# Tuning a minibinder against Mediator subunit 27

We begin with a 72-residue helical minibinder that sits across two patches of its target, Mediator of RNA polymerase II transcription subunit 27. Its first two helices lie against a target helix, while its later segments reach over a stretch of loops. Every structure and outcome here is computed, with nothing measured in an assay.

Here is the target: MDQLYRAMSSIKILRCSVGEVFSTLANGLCADHGEEGKETKFLLEIQELLSSATQHLSNMAVSLMSQNSLKRSHTNSSTAKRKKTQTSSHNVPPQTVDNVINSIDRLFPDLNLSFSRPFHTNVVLQVSLGQVLQAAVAFRGLMIEWVVVKGYGESLDLWTESRHKVFRKLTENAHAAMLHFYSPTLPDLAVRSFMTWIRSYNSLFNDPCKRCNYHLHSGLPPTWRDLRTLQPYHEECKP

And here is the starting design: SIEEIFERVIRKFENEPYSAKLVNSVFHLMLINSMNERLWKKFGRVIVKNYDKEAIDVVKKWFHPSDYKELL

Co-folded model of the target and the binder:
């Protein structure tokens, strides 16, 4: 089971990254041999080294999936205090939360989702979006209470911020997004809308800003995406 | 480490001529795999100082004009 999940996670990550690189490479190869053959070999060497260096993220995704499976079999009935404490949350059965998360995982194959209940009844969802980002999403019932966005090579937890300004900006924007999509009457739609918004960052480093058409402004890619259209903008270029 | 890989790549670009297409591909790889602004700028400076107009135009595409001035 663990090796199957590791293989699936690695394939998802490789598919997103490798497809982009090979498309670029194929467009450059058709006319040339010799010097461009050497450049193709150089580019493939770089890709091989980078694939080896990204093994950490794949291993972490497999570990989270394994831990989640064990916790689901044991923690689903652990309400040690029998407390109904959530007047500000959606009081939903844990099975309903699991079903919504599983439906999102099936809907978005480029997201790698795993979850646990480290604080008893409340889910923490671990999201991996290819080799672009990962996020920890804290739930109360189906209500999103907190989000932390980090790079795929960072340790993921709810209480530390990313070392990278890009992902600190994405965390700020995720907090705005979770408030925007909040719906007490349609919480499954709220979660799905939030996950759609996160998923749109799969092209964070590929898409230029829709306003200025450059990739980098003040050392950052477009970290802001319109909550309705999902179009990318630099912080300085927001409409 | 990813940083060491790109440091090696940048040194190769300082010492050997490469096409503008490869310059573009390396920028793409750096952004996908590295969140290190120092490396992006270091690579950009190497291209601006040592390469022809076609390669420099790639750098101008990647960097907003205000950031491009910092590479000079």
């Amino acid at each position: 089971m663990d090796q199957l999940y590791r293989a699936m996670s690695s394939i998802k990550i490789l598919r997103c990254s490798v497809g982009e690189v090979f498309s670029t490479l194929a467009n450059g190869l058709c006319a040339d041999h010799g010097e461009e053959g050497k450049e193709t070999k150089f580019l493939l060497e770089i890709q091989e080294l980078l694939s080896s260096a990204t093994q950490h993220l794949s291993n972490m995704a497999v570990s989270l999936m394994s831990q989640n499976s064990l916790k689901r079999s044991h923690t689903n009935s652990s309400t040690a205090k029998r407390k109904k404490t959530q007047t500000s949350s959606h009081n939903v059965p844990p099975q309903t939360v699991d079903n919504v998360i599983n439906s999102i995982d099936r809907l978005f194959p480029d997201l790698n989702l795993s979850f646990s209940r480290p604080f008893h009844t409340n889910v923490v969802l671990q999201v991996s979006l290819g080799q672009v980002l990962q996020a920890a999403v804290a739930f109360r019932g189906l209500m999103i209470e907190w989000v932390v966005v980090k790079g795929y090579g960072e340790s993921l937890d709810l209480w530390t911020e990313s070392r990278h300004k890009v992902f600190r900006k994405l965390t700020e924007n995720a907090h705005a997004a979770m408030l925007h999509f909040y719906s007490p009457t349609l919480p499954d739609l709220a979660v799905r809308s939030f996950m759609t918004w996160i998923r749109s960052y799969n092209s964070l480093f590929n898409d230029p800003c829709k306003r200025c058409n450059y990739h980098l402004h003040s050392g950052l890619p477009p970290t802001w995406r319109d909550l309705r259209t999902l179009q990318p903008y630099h912080e300085e270029c927001k409409p | 480490s990813i940083e060491e890989i790109f440091e090696r790549v940048i040194r190769k670009f300082e010492n050997e001529p490469y096409s503008a297409k490869l310059v573009n591909s390396v920028f793409h790889l750096m952004l996908i795999n590295s969140m290190n602004e120092r490396l992006w700028k270091k690579f950009g400076r190497v291209i601006v100082k040592n390469y022809d107009k076609e390669a420099i135009d790639v750098v101008k595409k990647w960097f907003h004009p205000s950031d491009y001035k910092e590479l000079l």

On the target helix, Phe42, Leu43, Ile46, Leu49 and Leu50 form a hydrophobic stripe, covered by binder residues including Ile5, Val9, Phe13, Leu22 and Leu29. At the second patch, binder Leu31 and Met35 meet target Phe205, while binder Trp62 and His64 make backbone hydrogen bonds with target Leu216.

Each variant is built on, and compared with, the best design so far, which we call the template.

## 1. N15K

The predicted effect of N15K on binding is neutral. Neither asparagine nor lysine keeps a steady hold on the target from this spot in helix 1, so the added charge has no obvious partner. Elsewhere, binder His28 loses its packing against target Asn206. We keep the template.

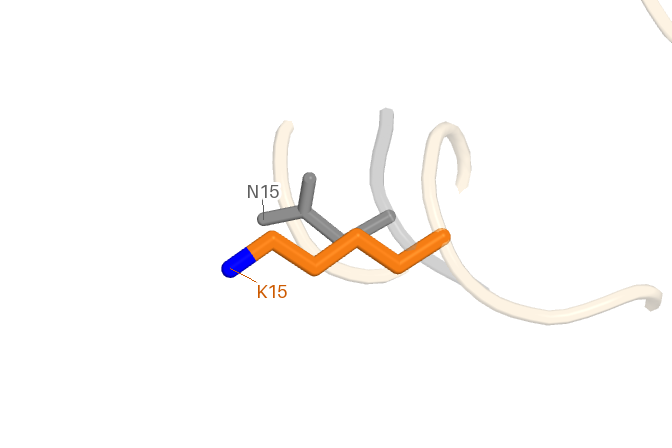
N15K, with the old side chain gray and the new one orange; target residues, otherwise blue, are too distant to appear. Throughout, dashed lines are the polar contacts of just the one model drawn; a bond that most other predictions lack is treated as absent in the text.

## 2. R8K

Given R8K, we would expect binding to be unaltered. Arg8, in binder helix 1, only grazes target Leu49, and lysine makes no lasting contact. The positive charge is preserved and there seems little to lose, so the template stands.

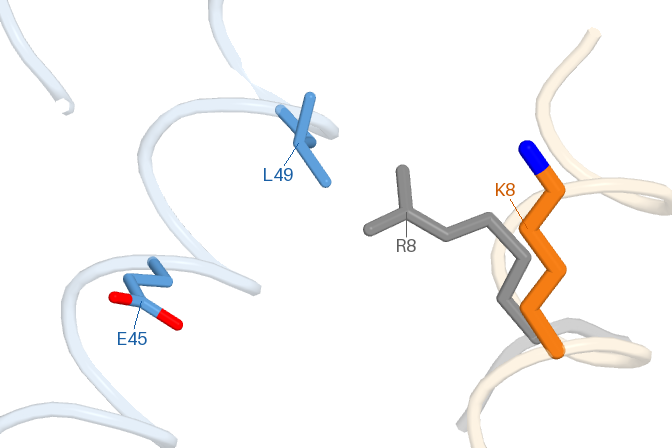
R8K beside target Glu45 and Leu49.

## 3. L22I + E37Y + H64Y

If we make L22I + E37Y + H64Y, the binder is predicted to bind worse. In the template, Leu22 of helix 2 rests against target Glu39, Phe42 and Leu43, and Glu37 of helix 3 meets target Gly219. The binder's loop residue His64 nestles among target Cys212, Tyr214 and His217.

The variant cannot be placed reliably, so we have no new contacts to read. Two bulky tyrosines or isoleucine's different branching could spoil the fit, but we cannot separate them. None is kept.

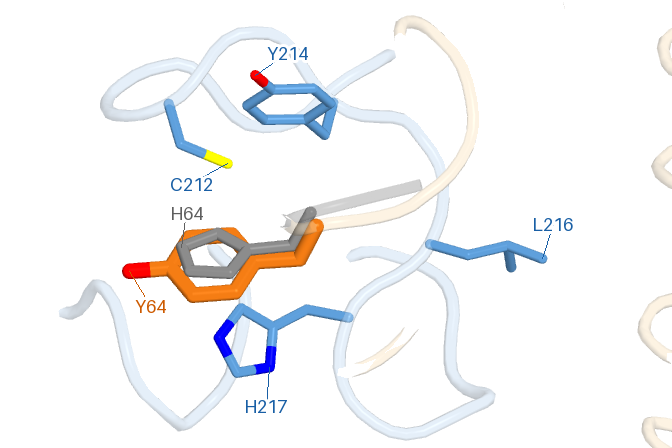
H64Y with target Cys212, Tyr214, Leu216 and His217.

## 4. L31I + K61Q + H64N

The computed effect of L31I + K61Q + H64N is detrimental. Binder Leu31, in helix 2, normally leans on target Phe205, while Lys61, in helix 4, just brushes target Tyr214 and His215. Binder His64 supplies the ring we just saw against the target loop.

Again the pose is uncertain. Losing that ring or reshaping the leucine may weaken the packing, though no single mutation can be blamed. We stay with the template.

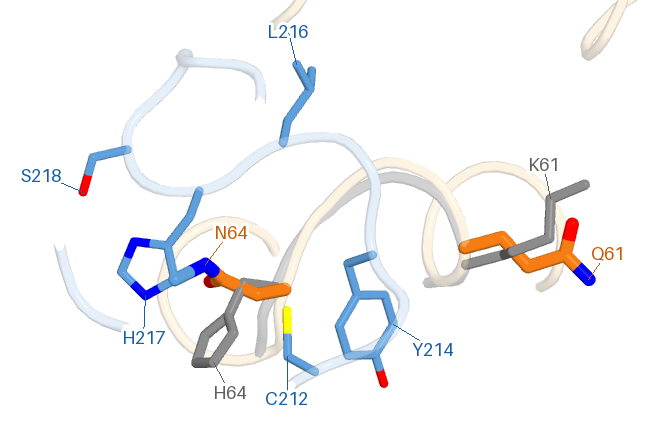
H64N and K61Q near target Cys212, Tyr214, Leu216, His217 and Ser218.

## 5. E37L

Given E37L, the model expects diminished binding. Binder Glu37 lies against target Gly219, and leucine replaces its carboxylate with a branched hydrocarbon. This time the loss belongs to one mutation, at least in this background. With no dependable pose, however, the contacts do not explain it, and glutamate stays.

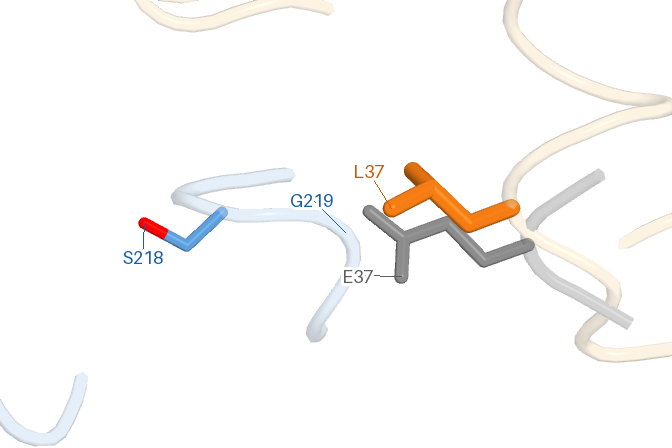
E37L next to target Ser218 and Gly219.

## 6. L22G + L31E + F63I

Make L22G + L31E + F63I, and predicted binding is far worse. All three binder residues meet hydrophobic surface in the template: Leu22 at target Phe42 and Leu43, Leu31 at target Phe205, and the loop residue Phe63 at target Leu216.

No trustworthy pose emerges, so we reason from chemistry. Glycine removes a side chain and tends to destabilize a helix, glutamate brings charge to an aromatic patch, and isoleucine offers less surface than phenylalanine. Any of these could contribute, and we discard the set.

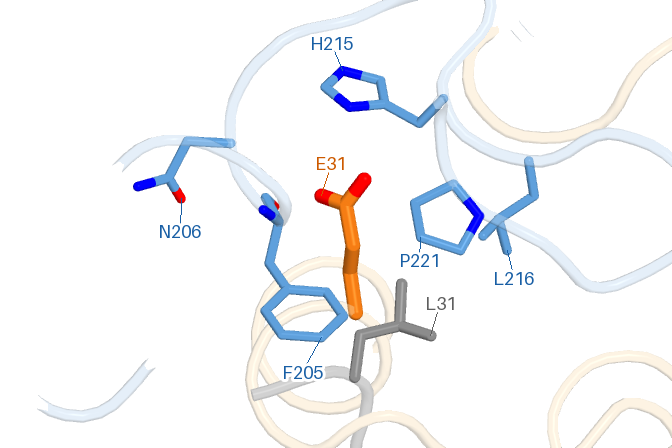
L31E among target Phe205, Asn206, His215, Leu216 and Pro221.

## 7. K12Y + K21Y + N33S

The modelled effect of K12Y + K21Y + N33S is unfavorable. Binder Lys12, in helix 1, lies against target Phe42. In binder helix 2, Lys21 hardly reaches target Gly28, and Asn33 touches target Leu50.

The variant's placement is unresolved. Exchanging two flexible, charged side chains for rings might be responsible, as might shortening residue 33. The template is unchanged.

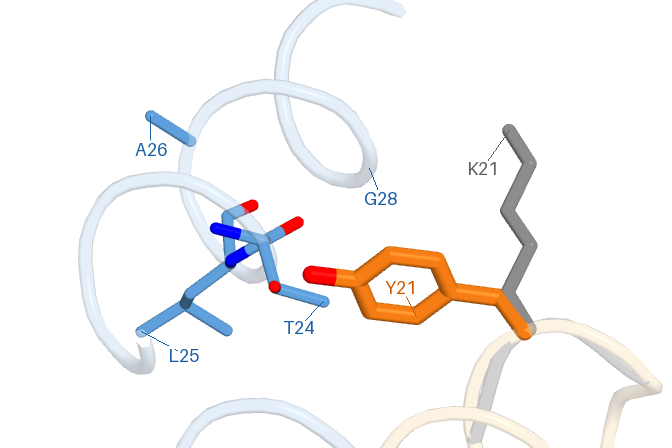
K21Y, with the variant laid onto the template's pose, near target Thr24, Leu25, Ala26 and Gly28.

## 8. Y18F

With Y18F, we would expect binding to stay about the same. Tyr18 sits in a binder loop against target Glu39 and Phe42, and phenylalanine keeps both contacts. That suggests the hydroxyl is dispensable, but removing it gains nothing, so we retain tyrosine.

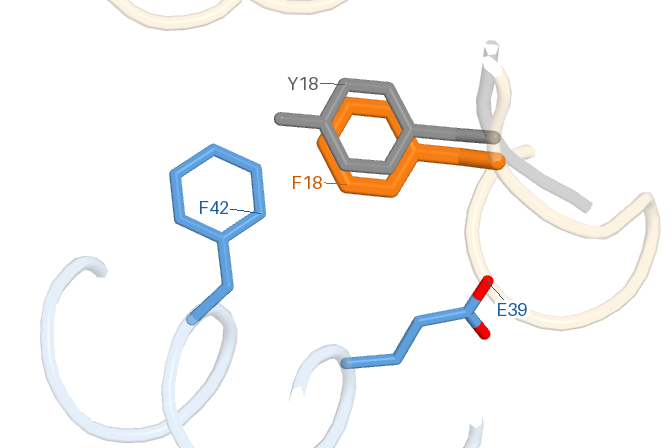
Y18F against target Glu39 and Phe42.

## 9. F13L + S19Q + E37L

If we make F13L + S19Q + E37L, the binder is predicted to bind about equally well. In binder helix 1, Leu13 still covers target Phe42. The binder's loop residue Gln19 keeps the backbone hydrogen bond to target Glu39, with packing in place of serine's other hydrogen bond. Binder Leu37 still meets target Gly219.

Around them, binder Lys12 gains a salt bridge to target Glu45, and binder Pro17 and Tyr18 engage target Lys38, while some packing on target Leu43 and Asn206 disappears. Remember that E37L alone is detrimental. Its companions may be compensating, so its cost appears to depend on context. We keep the template.

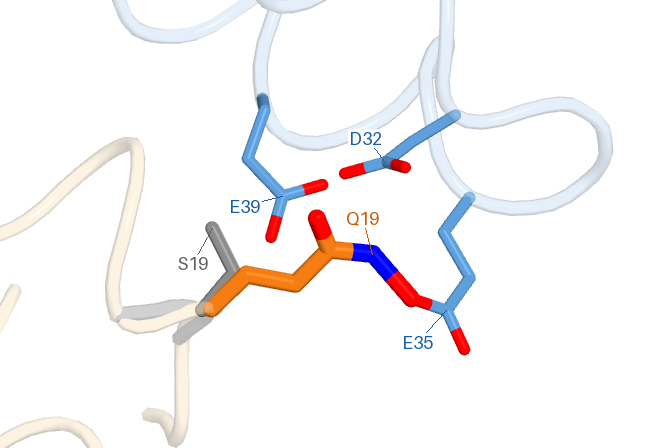
S19Q with target Asp32, Glu35 and Glu39.

## 10. K12R

The effect of K12R on predicted binding is neutral. Arginine lies on target Phe42 just as lysine does, plausibly because both offer a long stem and a positive tip. Binder His28 loses its hydrogen bond and packing with target Asn206, at no evident cost. Lysine stays.

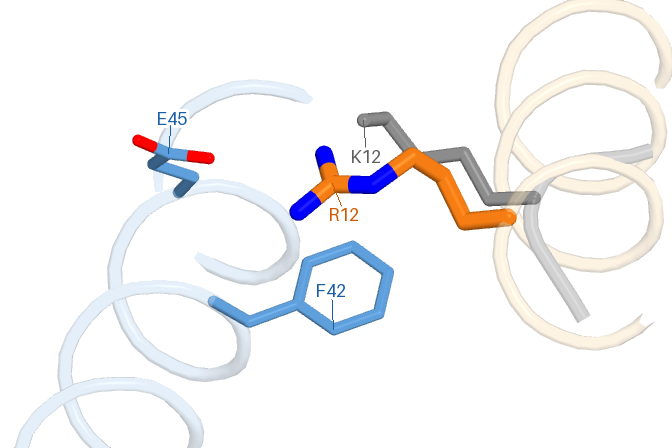
K12R beside target Phe42 and Glu45.

## 11. V9I + L22A + E37R

Given V9I + L22A + E37R, the model expects greatly diminished binding. In the template, Val9 of helix 1 touches target Ile46, Leu22 spans target Glu39, Phe42 and Leu43, and Glu37 meets target Gly219. The variant has no convincing pose, and we drop it.

Notice that both large losses so far shrink binder Leu22, which could leave a hollow over the hydrophobic stripe. That remains an inference, since this variant also enlarges residue 9 and reverses the charge at 37.

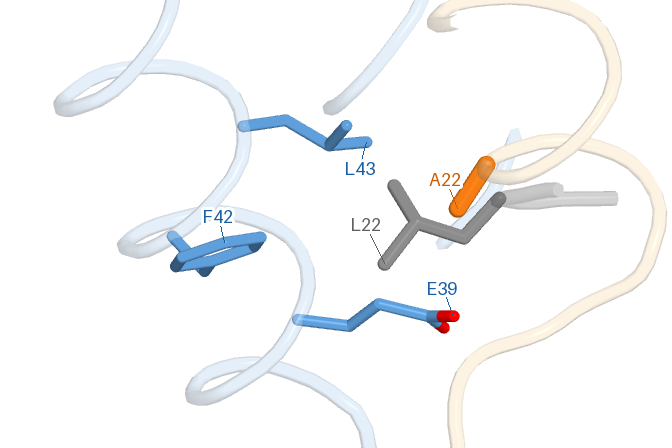
L22A facing target Glu39, Phe42 and Leu43.

## 12. W40L

Make W40L, and the binder is predicted to bind far better. Trp40, in binder helix 3, rests on target Leu216, and the smaller leucine keeps that contact. The gains appear elsewhere: binder His28 hydrogen-bonds to the backbone of target Phe205, binder Leu31 reaches target Pro221, and binder Trp62 now packs against target Leu216. Binder Asp67 gives up its packing on target Ser218.

A reasonable reading is that removing the bulky indole lets the binder settle more snugly onto these loops. This variant becomes the template.

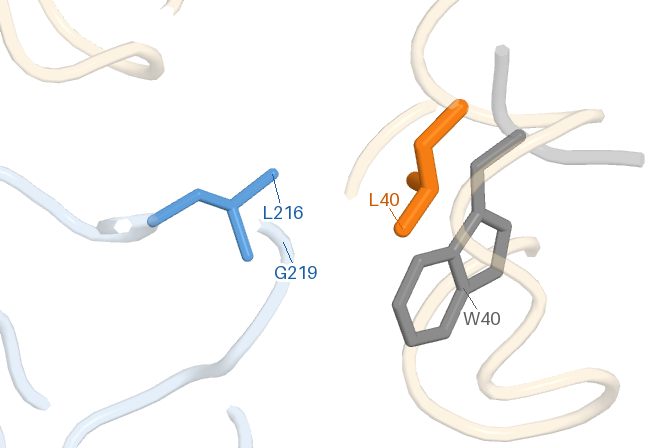
W40L with target Leu216 and Gly219.

## 13. I32F

The computed effect of I32F is favorable. Ile32, in binder helix 2, touches target Phe205. Phenylalanine preserves that contact and extends to target Gln131, so the benefit may come from a longer side chain covering more surface. We carry Phe32 forward alongside Leu40.

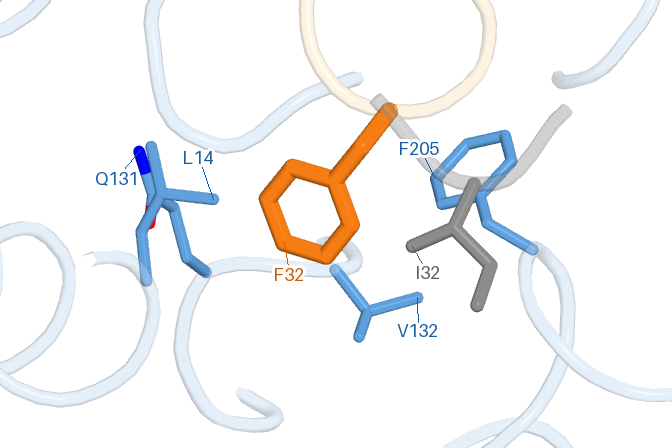
I32F among target Leu14, Gln131, Val132 and Phe205.

## 14. N15K

Given N15K on this newer template, we would again expect unaltered binding. Binder residue 15 has no stable partner on the target before or after. Binder Ile2 picks up a contact with target Thr54 without any clear benefit, and we leave the mutation out.

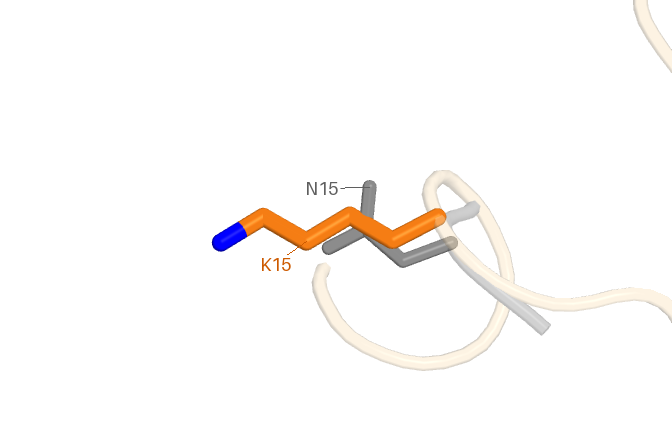
N15K, with no target residue near enough to draw.

## 15. N33D

If we make N33D, the binder is expected to bind about as well. Aspartate is nearly the same shape as asparagine, and both touch target Leu50, so the position seems to tolerate a negative charge. Binder Val9 slips away from target Phe42, and the template stays as it is.

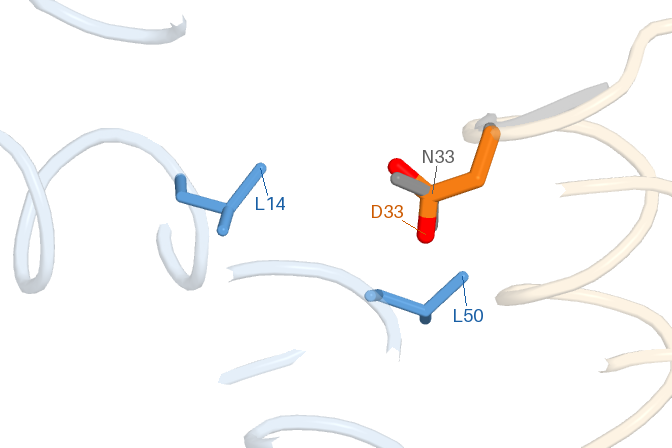
N33D near target Leu14 and Leu50.

## 16. F32R + N33D + V46A

The predicted effect of F32R + N33D + V46A is favorable. Binder Arg32 holds on to target Phe205 but loses phenylalanine's contact with target Gln131. Binder Asp33 remains on target Leu50, and residue 46, in binder helix 3, has no steady contact either way. Along binder helix 2, Ser25 and Leu29 gain packing on target Leu43, and Leu29 also reaches target Gln47, while binder Val9 again leaves target Phe42.

Arginine's long stem and flat, charged tip can suit an aromatic neighbor, and helix 2 may be seated better. Still, N33D alone is neutral and the other two mutations are not tested singly, so the credit goes to the combination. It becomes the template.

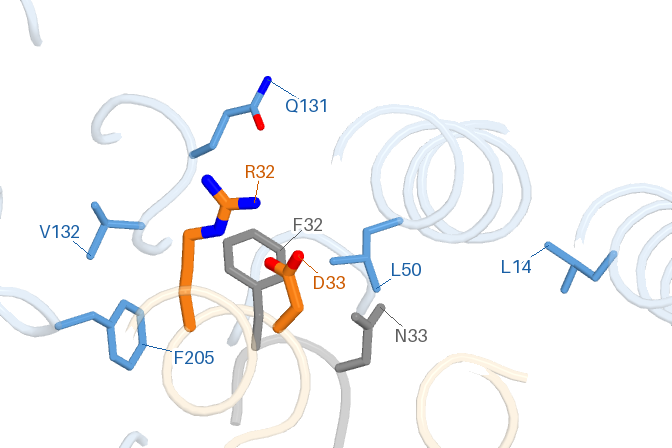
F32R and N33D with target Leu14, Leu50, Gln131, Val132 and Phe205.

## 17. E16D

With E16D, the model expects essentially unchanged binding. This binder loop residue keeps its charge and makes no persistent target contact at either length. Binder Phe13 loses its packing on target Phe42 with no apparent penalty. We keep glutamate.

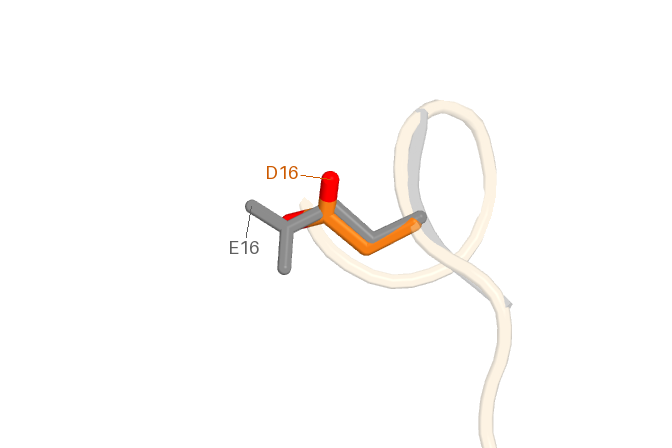
E16D, with the old binder laid onto the new pose and no target residue close enough to show.

## What this target wants

Our best design is variant 16, which differs from the start by I32R + N33D + W40L + V46A. It is predicted to bind far better than the starting design, and its interface is modelled with confidence.

Here is its sequence: SIEEIFERVIRKFENEPYSAKLVNSVFHLMLRDSMNERLLKKFGRAIVKNYDKEAIDVVKKWFHPSDYKELL

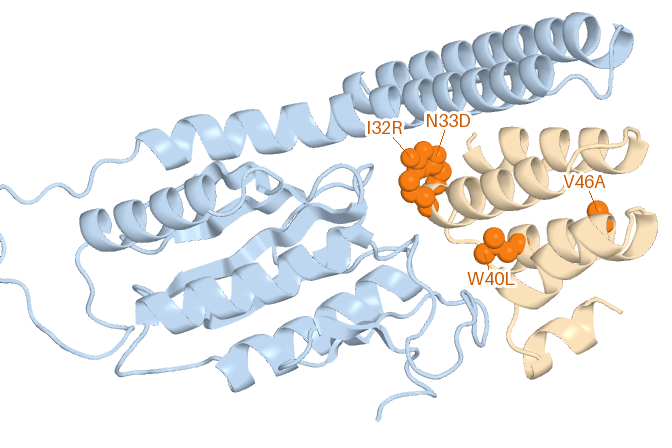
The final complex, with the target pale blue, the binder pale orange, and the side chains of I32R, N33D, W40L and V46A as orange spheres.

Along the target helix, the predictions favor hydrophobic cover from Phe42 to Leu50, supplied by binder Ile2, Ile5, Phe6, Val9, Phe13, Leu22 and Leu29. The binder's neighboring positions allow some choice: lysine or arginine at 12, tyrosine or phenylalanine at 18, and asparagine or aspartate at 33.

At the target loops, the clearest preference is for leucine over tryptophan at binder position 40, against target Leu216. Target Phe205 is covered by the binder's hydrophobic Leu31 and Met35, and appears to suit a long side chain at 32, either phenylalanine or, in the final combination, arginine. Binder Trp62 and His64 secure the loop around target Leu216 through backbone hydrogen bonds and ring packing.

The predictions argue against shrinking binder Leu22 or replacing Leu31 or His64, though that evidence comes entirely from combined mutations. They also favor keeping binder Glu37, whose replacement is at best neutral. And they offer no reward for the single swaps at binder positions 8, 15 and 16, which have little or no contact with the target.